Minibinder variants against a DUF469 domain-containing protein

Target sequence: MATNRSRRLRKKLHIDEFQELGFSVAWRFPEGTSEEQIDQTVDAFINEVIEPNKLAFDGSGYLVWEGLICKQEIGKCTEEHQATVRSWLEGRGFEDVRISELFDVWWD

Starting binder: MDVRRIFERLRSGEEVSEEFVEEVRRRMISGMRARKRELLERAEEDEEFSELLYRLIMELEERFGLSIIFAIKVILVLAEQ

Computed backbone of the complex, before any changes:
Amino acid sequence: MATNRSRRLRKKLHIDEFQELGFSVAWRFPEGTSEEQIDQTVDAFINEVIEPNKLAFDGSGYLVWEGLICKQEIGKCTEEHQATVRSWLEGRGFEDVRISELFDVWWD
Amino acid sequence: MDVRRIFERLRSGEEVSEEFVEEVRRRMISGMRARKRELLERAEEDEEFSELLYRLIMELEERFGLSIIFAIKVILVLAEQ
Repeated sequence: MATNRSRRLRKKLHIDEFQELGFSVAWRFPEGTSEEQIDQTVDAFINEVIEPNKLAFDGSGYLVWEGLICKQEIGKCTEEHQATVRSWLEGRGFEDVRISELFDVWWD
Repeated sequence: MDVRRIFERLRSGEEVSEEFVEEVRRRMISGMRARKRELLERAEEDEEFSELLYRLIMELEERFGLSIIFAIKVILVLAEQ
């Protein structure tokens, strides 16, 4: 049932020819982290990881953050992208970094 | 969402520039995955909506080289305005 709901639109868009893979990421700031520190960290994440790798990040949170990472252009995120994101976050001291497996962003 | 209104705004050329597209790339949208899912579910239920959405996505990809997911993101941002 669910697989048929979007198949017609997918064929119109030729999505099967241009598969897009992304992944989700989640992490948590310590209790008491200020909004300014949160904003600064998220901005650094975008400027130091996301943009240099031609990725996009759509996330939200206050202390608990989670979001979607995908390519800026048609394409597939890779295991190297996942490793880069994890390494950056762990390098900032986050211990509960969760990275999903790669998935088809269109169908998720 | 009023996809006809969004389509007219895109075709006018006034509100959708390269600079706007770049801003949308950096913007974060709460609930992006769920909102995309709702959009696609509506497209499956309403043939006219599906046709308009398809054309809108293709025009954005053609004009700006956007991935399909980024085209949807632009559409969602325009719908909120």

Every structure here is predicted, and every binding outcome is inferred from those predictions rather than measured.

1. What happens on mutating binder arginine 26 to asparagine and lysine 36 to valine? Arg26 forms a salt bridge with target Glu51, and Lys36 hydrogen-bonds to the target backbone at Val105, Trp106 and Asp108. The variant is less likely to bind, by the model, and has no reliable placement. Asparagine lacks the charge and valine's side chain cannot donate hydrogen bonds, so either mutation could be responsible. The starting binder remains the current lead.

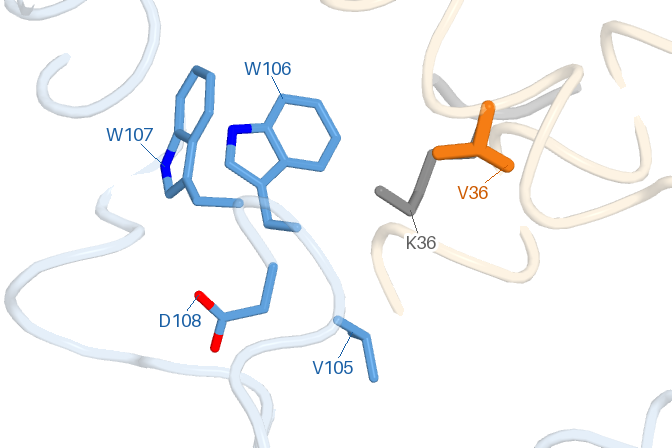
Binder lysine 36 to valine, with the old side chain in gray, the new one in orange and target Val105, Trp106, Trp107 and Asp108 in blue. Throughout, dashed lines are the polar contacts of just the one model drawn; the text counts only contacts that most of the models share.

2. What comes of changing arginine 37 to asparagine, at a position in binder helix 3 with no lasting target contact? The modelled interface improves, and this variant becomes the current lead. Asn37 makes no consistent contact either, although binder Ile68 now rests against target His14. The contacts do not readily explain the gain.

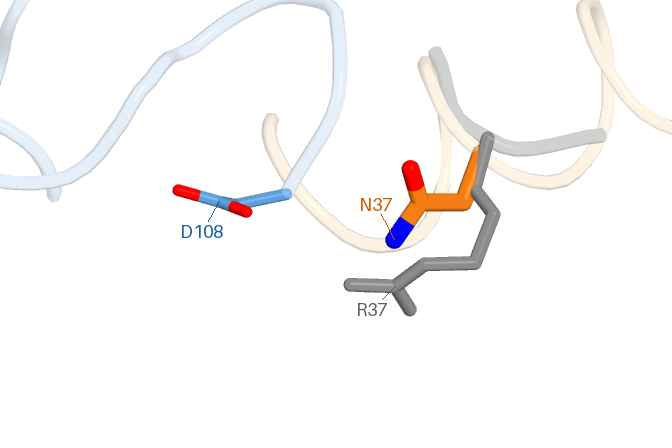
Binder arginine 37 to asparagine, shown with target Asp108.

3. Binder Ser67, in a loop, hydrogen-bonds to the backbone of target Lys71 and Gln72 and lies against Glu73. How does serine 67 to arginine fare? The variant is expected to be a much weaker binder than the current lead, and its position on the target is uncertain. Serine's small hydroxyl group probably ties the chains together at a distance too short for arginine.

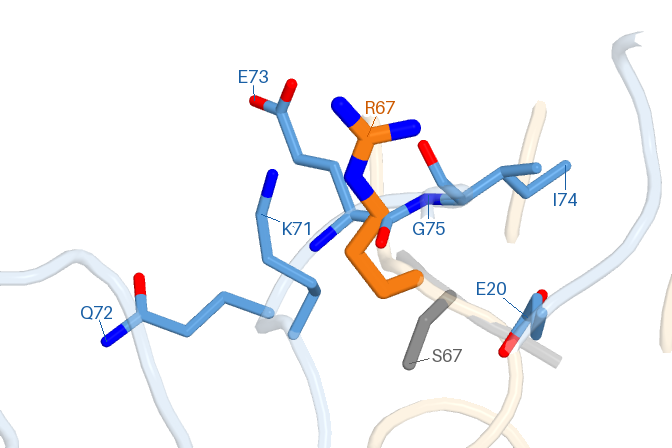
Binder serine 67 to arginine, overlaid on the earlier pose beside target Lys71, Gln72 and Glu73.

4. What follows from arginine 33 to alanine together with leucine 40 to glutamate, both in binder helix 3? Arg33 touches target Phe103 and hydrogen-bonds to the backbone of Asp108, while Leu40 meets target Trp106. The modelled interface deteriorates sharply, leaving no dependable pose. Alanine may uncover one aromatic ring while glutamate puts a charge beside the other, but their effects cannot be separated.

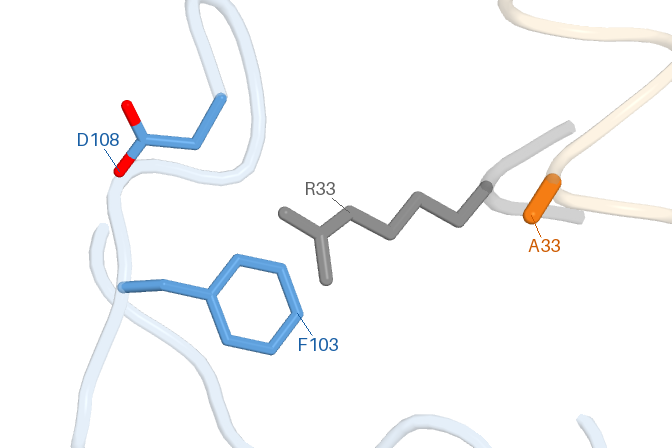
Binder arginine 33 to alanine, with target Phe103 and Asp108.

5. Binder Met28 reaches from a loop to target Val42, Ile46 and Phe57. What does methionine 28 to asparagine do? By the model, the variant is far less likely to bind, and it finds no clear seat on the target. This hydrophobic patch probably needs a long nonpolar side chain, which a short, polar amide cannot replace.

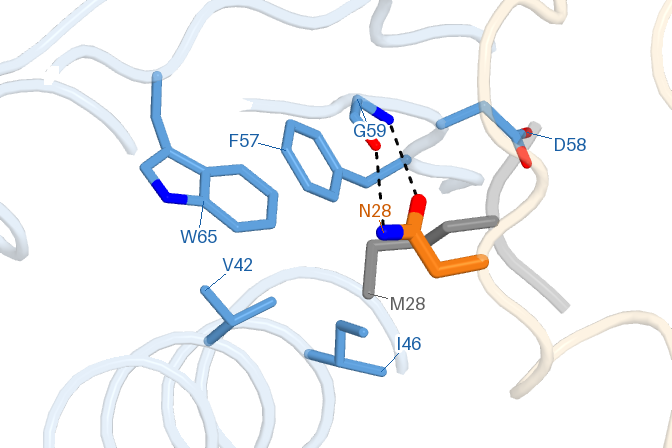
Binder methionine 28 to asparagine, with target Val42, Ile46, Phe57 and Trp65.

6. How does the binder respond to lysine 36 to arginine, in helix 3? In the current lead, Lys36 donates hydrogen bonds to the backbone of target Val105 and Trp106. The modelled interaction gets much weaker, and no trustworthy arrangement emerges. Positive charge alone is evidently insufficient. Lysine's compact amino group may fit these carbonyls in a way that neither arginine's broad tip nor the earlier valine can.

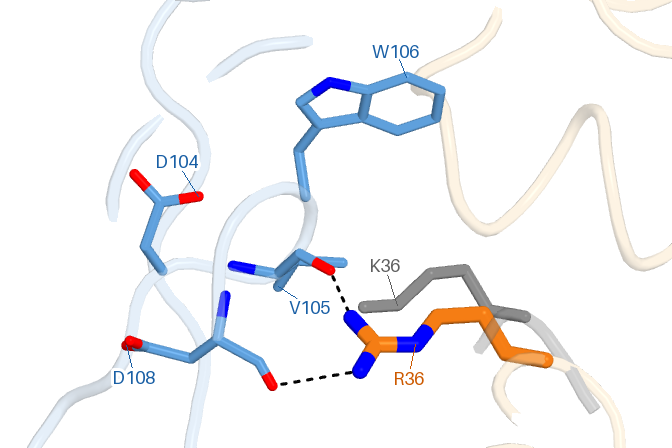
Binder lysine 36 to arginine, with target Asp104, Val105, Trp106 and Asp108.

7. Binder Ile29 hydrogen-bonds through its backbone to target Asp58. What is the effect of isoleucine 29 to proline in this loop? A far weaker binder is expected, with no well-defined pose. Proline has no amide hydrogen and restricts backbone angles, so it could remove that bond or displace the neighbouring binder Met28.

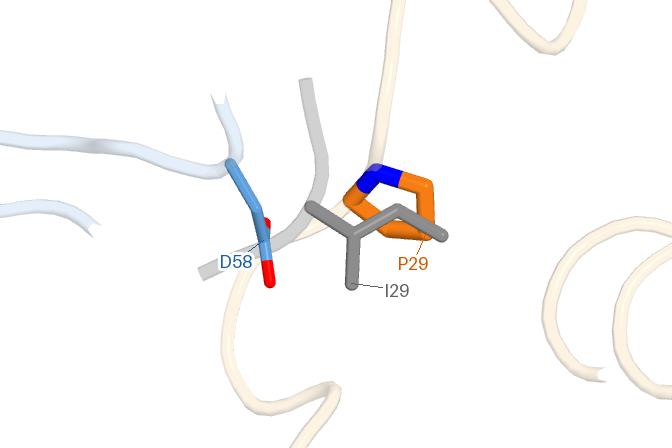
Binder isoleucine 29 to proline, with target Asp58.

8. What if arginine 25 to lysine in binder helix 2 is paired with phenylalanine 70 to methionine in helix 5? Arg25 lies against target Gln72, which Phe70 only grazes. The modelled interaction gets stronger, and both mutations join Asn37 in the current lead. Lys25 keeps the contact, while Met70 settles against target Ala56 and Gln72. Flexible methionine may fit this surface better than a rigid ring, though neither mutation is tested alone.

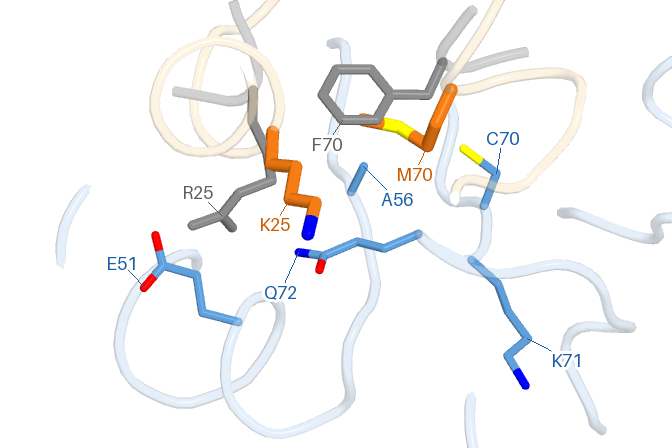
Binder phenylalanine 70 to methionine and arginine 25 to lysine, with target Glu51, Ala56 and Gln72.

9. Binder Leu40 leans on target Trp106 from helix 3. How does leucine 40 to valine compare? The variant is about as likely to bind, by the model, so the current lead keeps leucine. Val40 still reaches the tryptophan, suggesting that a smaller hydrophobic side chain suffices.

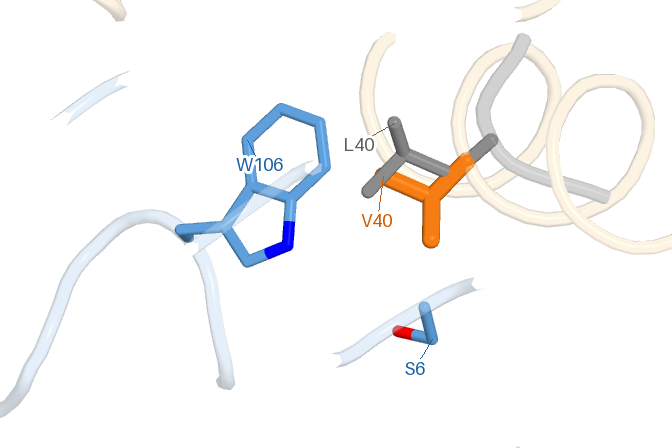
Binder leucine 40 to valine, with target Ser6 and Trp106.

10. What about binder leucine 40 to phenylalanine, at the same contact with target Trp106? The modelled interface is about as good as before, and the mutation is not kept. Phe40 touches target Leu9 and Arg10 as well as Trp106. Binder Glu44 gains contact with target Ser6, and binder Tyr54 and Ile57 with target Leu13. The position seems tolerant of different nonpolar sizes, and the added contacts bring no evident benefit.

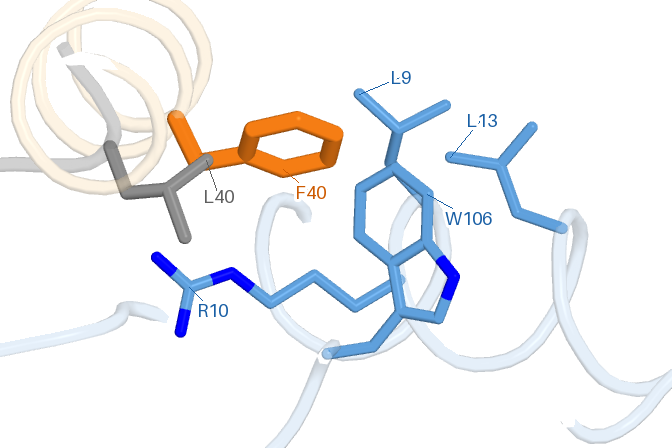
Binder leucine 40 to phenylalanine, with target Leu9, Arg10, Leu13 and Trp106.

11. What results from arginine 27 to glutamate plus leucine 66 to lysine, both in binder loops? Arg27 only brushes target Phe57 and Asp58, and Leu66 skims target Gln72, Glu73 and Ile74. The modelled interaction becomes far weaker, and the binder cannot be placed with confidence. Such light contacts explain little. Glu27 might repel target Asp58, or either mutation might reshape its loop.

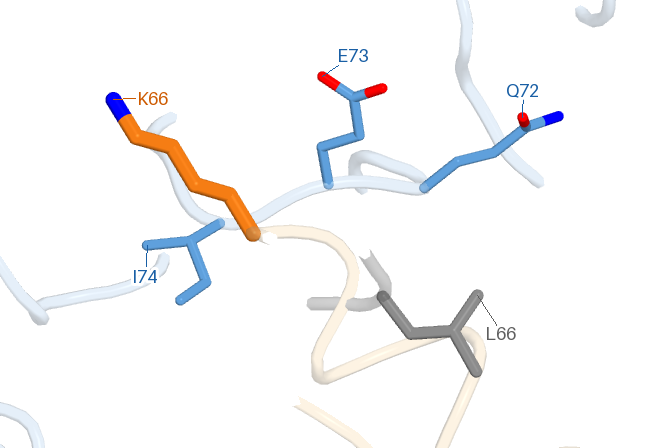
Binder leucine 66 to lysine, overlaid on the earlier pose beside target Gln72, Glu73 and Ile74.

12. How does the binder fare with isoleucine 29 to proline and isoleucine 68 to proline together? Ile29 makes its backbone bond to target Asp58. Ile68, at the start of helix 5, touches target His14, Glu20 and Trp106 and has a backbone hydrogen bond to Glu20. The variant is much less likely to bind, by the model, and its pose is unresolved. Pro68 could forfeit the bond to Glu20, but Pro29 alone already causes a large predicted loss, so the cost of Pro68 is unknown.

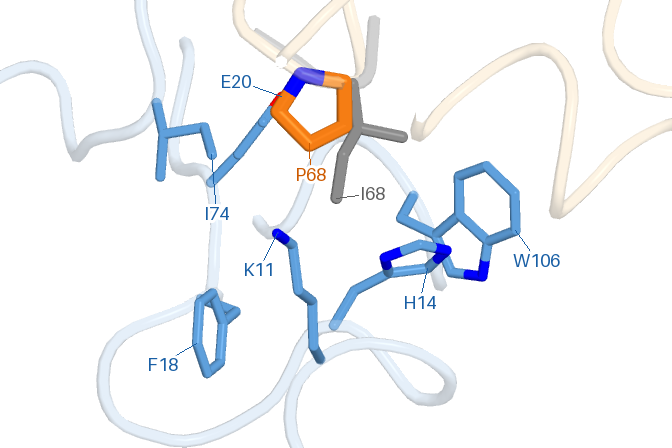
Binder isoleucine 68 to proline, overlaid on the earlier pose beside target His14, Glu20 and Trp106.

13. What do leucine 66 to methionine and serine 67 to tyrosine do in the binder loop before helix 5? Leu66 lightly touches target Gln72 through Ile74, while Ser67 bonds to the backbone of target Lys71 and Gln72. The modelled interface deteriorates greatly, with no convincing placement. As with arginine, a bulky replacement for Ser67 probably disrupts the close backbone pairing, although Met66 may contribute.

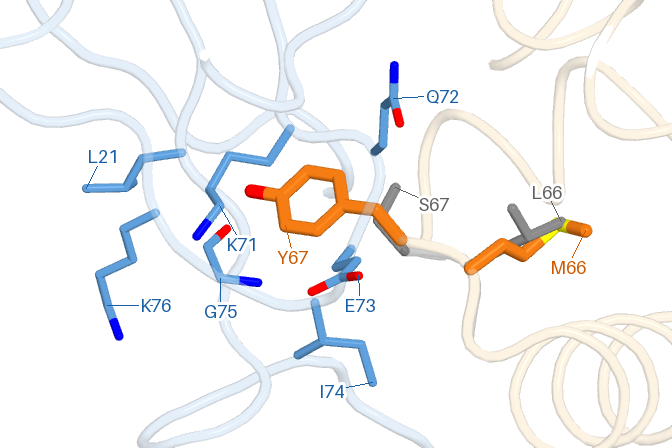
Binder serine 67 to tyrosine and leucine 66 to methionine, overlaid on the earlier pose beside target Lys71, Gln72, Glu73 and Ile74.

14. Binder Lys73, in helix 5, lies against target Asp58 and forms a salt bridge with it. What does lysine 73 to arginine change? The variant is expected to be a weaker binder than the current lead. Arg73 retains the salt bridge but loses the packing, which suggests that lysine's shape matters along with its charge.

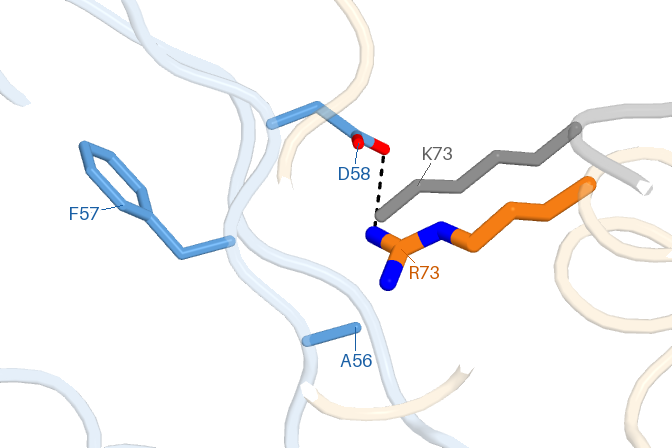
Binder lysine 73 to arginine, with target Ala56, Phe57 and Asp58.

15. What happens when isoleucine 69 to alanine accompanies lysine 73 to arginine in binder helix 5? Ile69 sits against target Cys70 and Val105 and bonds through its backbone to Glu20, while Lys73 pairs with target Asp58. The modelled interaction gets much weaker, and the binder adopts a different pose. Ala69 now has a backbone bond to target Asp16, Arg73 pairs with target Glu20, and both touch target Trp106. The loss exceeds that from Arg73 alone, suggesting that isoleucine's bulk helps anchor the helix.

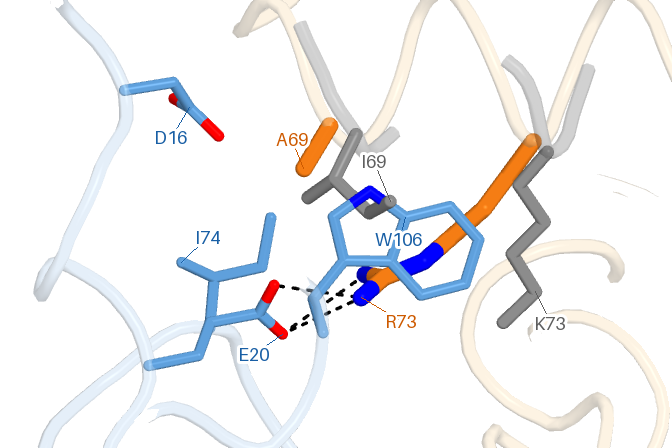
Binder isoleucine 69 to alanine and lysine 73 to arginine, with the old binder overlaid on the variant's pose beside target Asp16, Glu20 and Trp106.

16. Binder Ile68 contacts target His14, Glu20 and Trp106 from the start of helix 5. What is the effect of isoleucine 68 to glycine? The variant is more likely to bind, by the model, and becomes the current lead. Gly68 gives up the side-chain packing but keeps the backbone hydrogen bond to target Glu20, and binder Glu61 gains a hydrogen bond to target His14. Removing bulk may make room for that bond, while glycine, unlike proline, preserves the amide hydrogen.

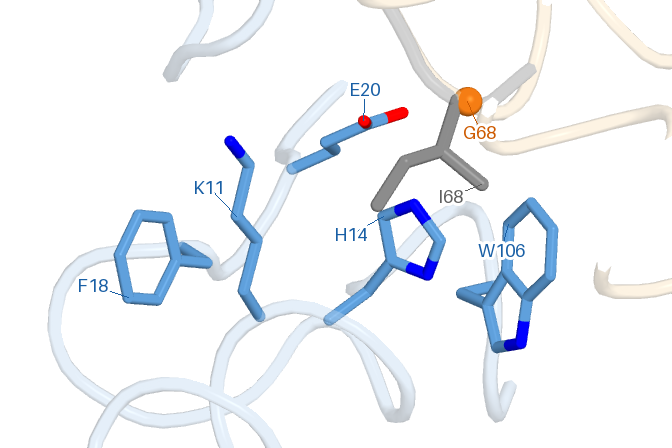
Binder isoleucine 68 to glycine, with target His14, Glu20 and Trp106.

The best design overall is variant 16, which carries arginine 25 to lysine, arginine 37 to asparagine, isoleucine 68 to glycine and phenylalanine 70 to methionine. Its interface is confidently predicted, and it is expected to be a much stronger binder than the starting sequence.

Final binder: MDVRRIFERLRSGEEVSEEFVEEVKRRMISGMRARKNELLERAEEDEEFSELLYRLIMELEERFGLSGIMAIKVILVLAEQ

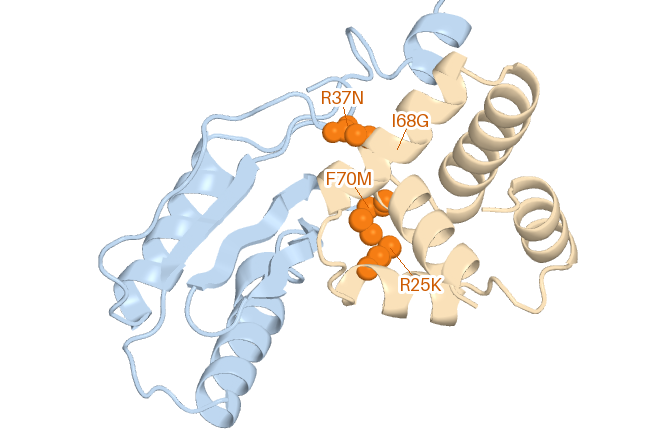
The whole final complex, with the target in pale blue, the binder in pale orange and side chains that differ from the start as orange spheres.

Against this target, the predictions favor nonpolar anchors: binder Met28 on target Val42, Ile46, Phe57 and Trp65, and binder Ile69 on target Cys70 and Val105. At binder position 40, leucine, valine and phenylalanine serve about equally against target Trp106. Binder Lys25 and Met70 are favored as a pair near target Gln72, and binder Asn37 is preferred to arginine for reasons that remain unclear.

The favored polar contacts appear to depend on a close fit. Binder Ser67 and Lys36 bond to the target backbone, and binder Lys73 pairs with target Asp58. The binder's own backbone reaches target Asp58 from position 29 and target Glu20 from positions 68 and 69, with glycine preferred to isoleucine at 68.

The predictions argue against a short polar residue at binder position 28, proline at 29, bulk at 67 and arginine in place of lysine at 36 or 73. Asn26, Glu27, Ala33, Val36, Glu40, Lys66, Met66, Pro68 and Ala69 also warrant caution in the binder, although each appears only alongside another mutation.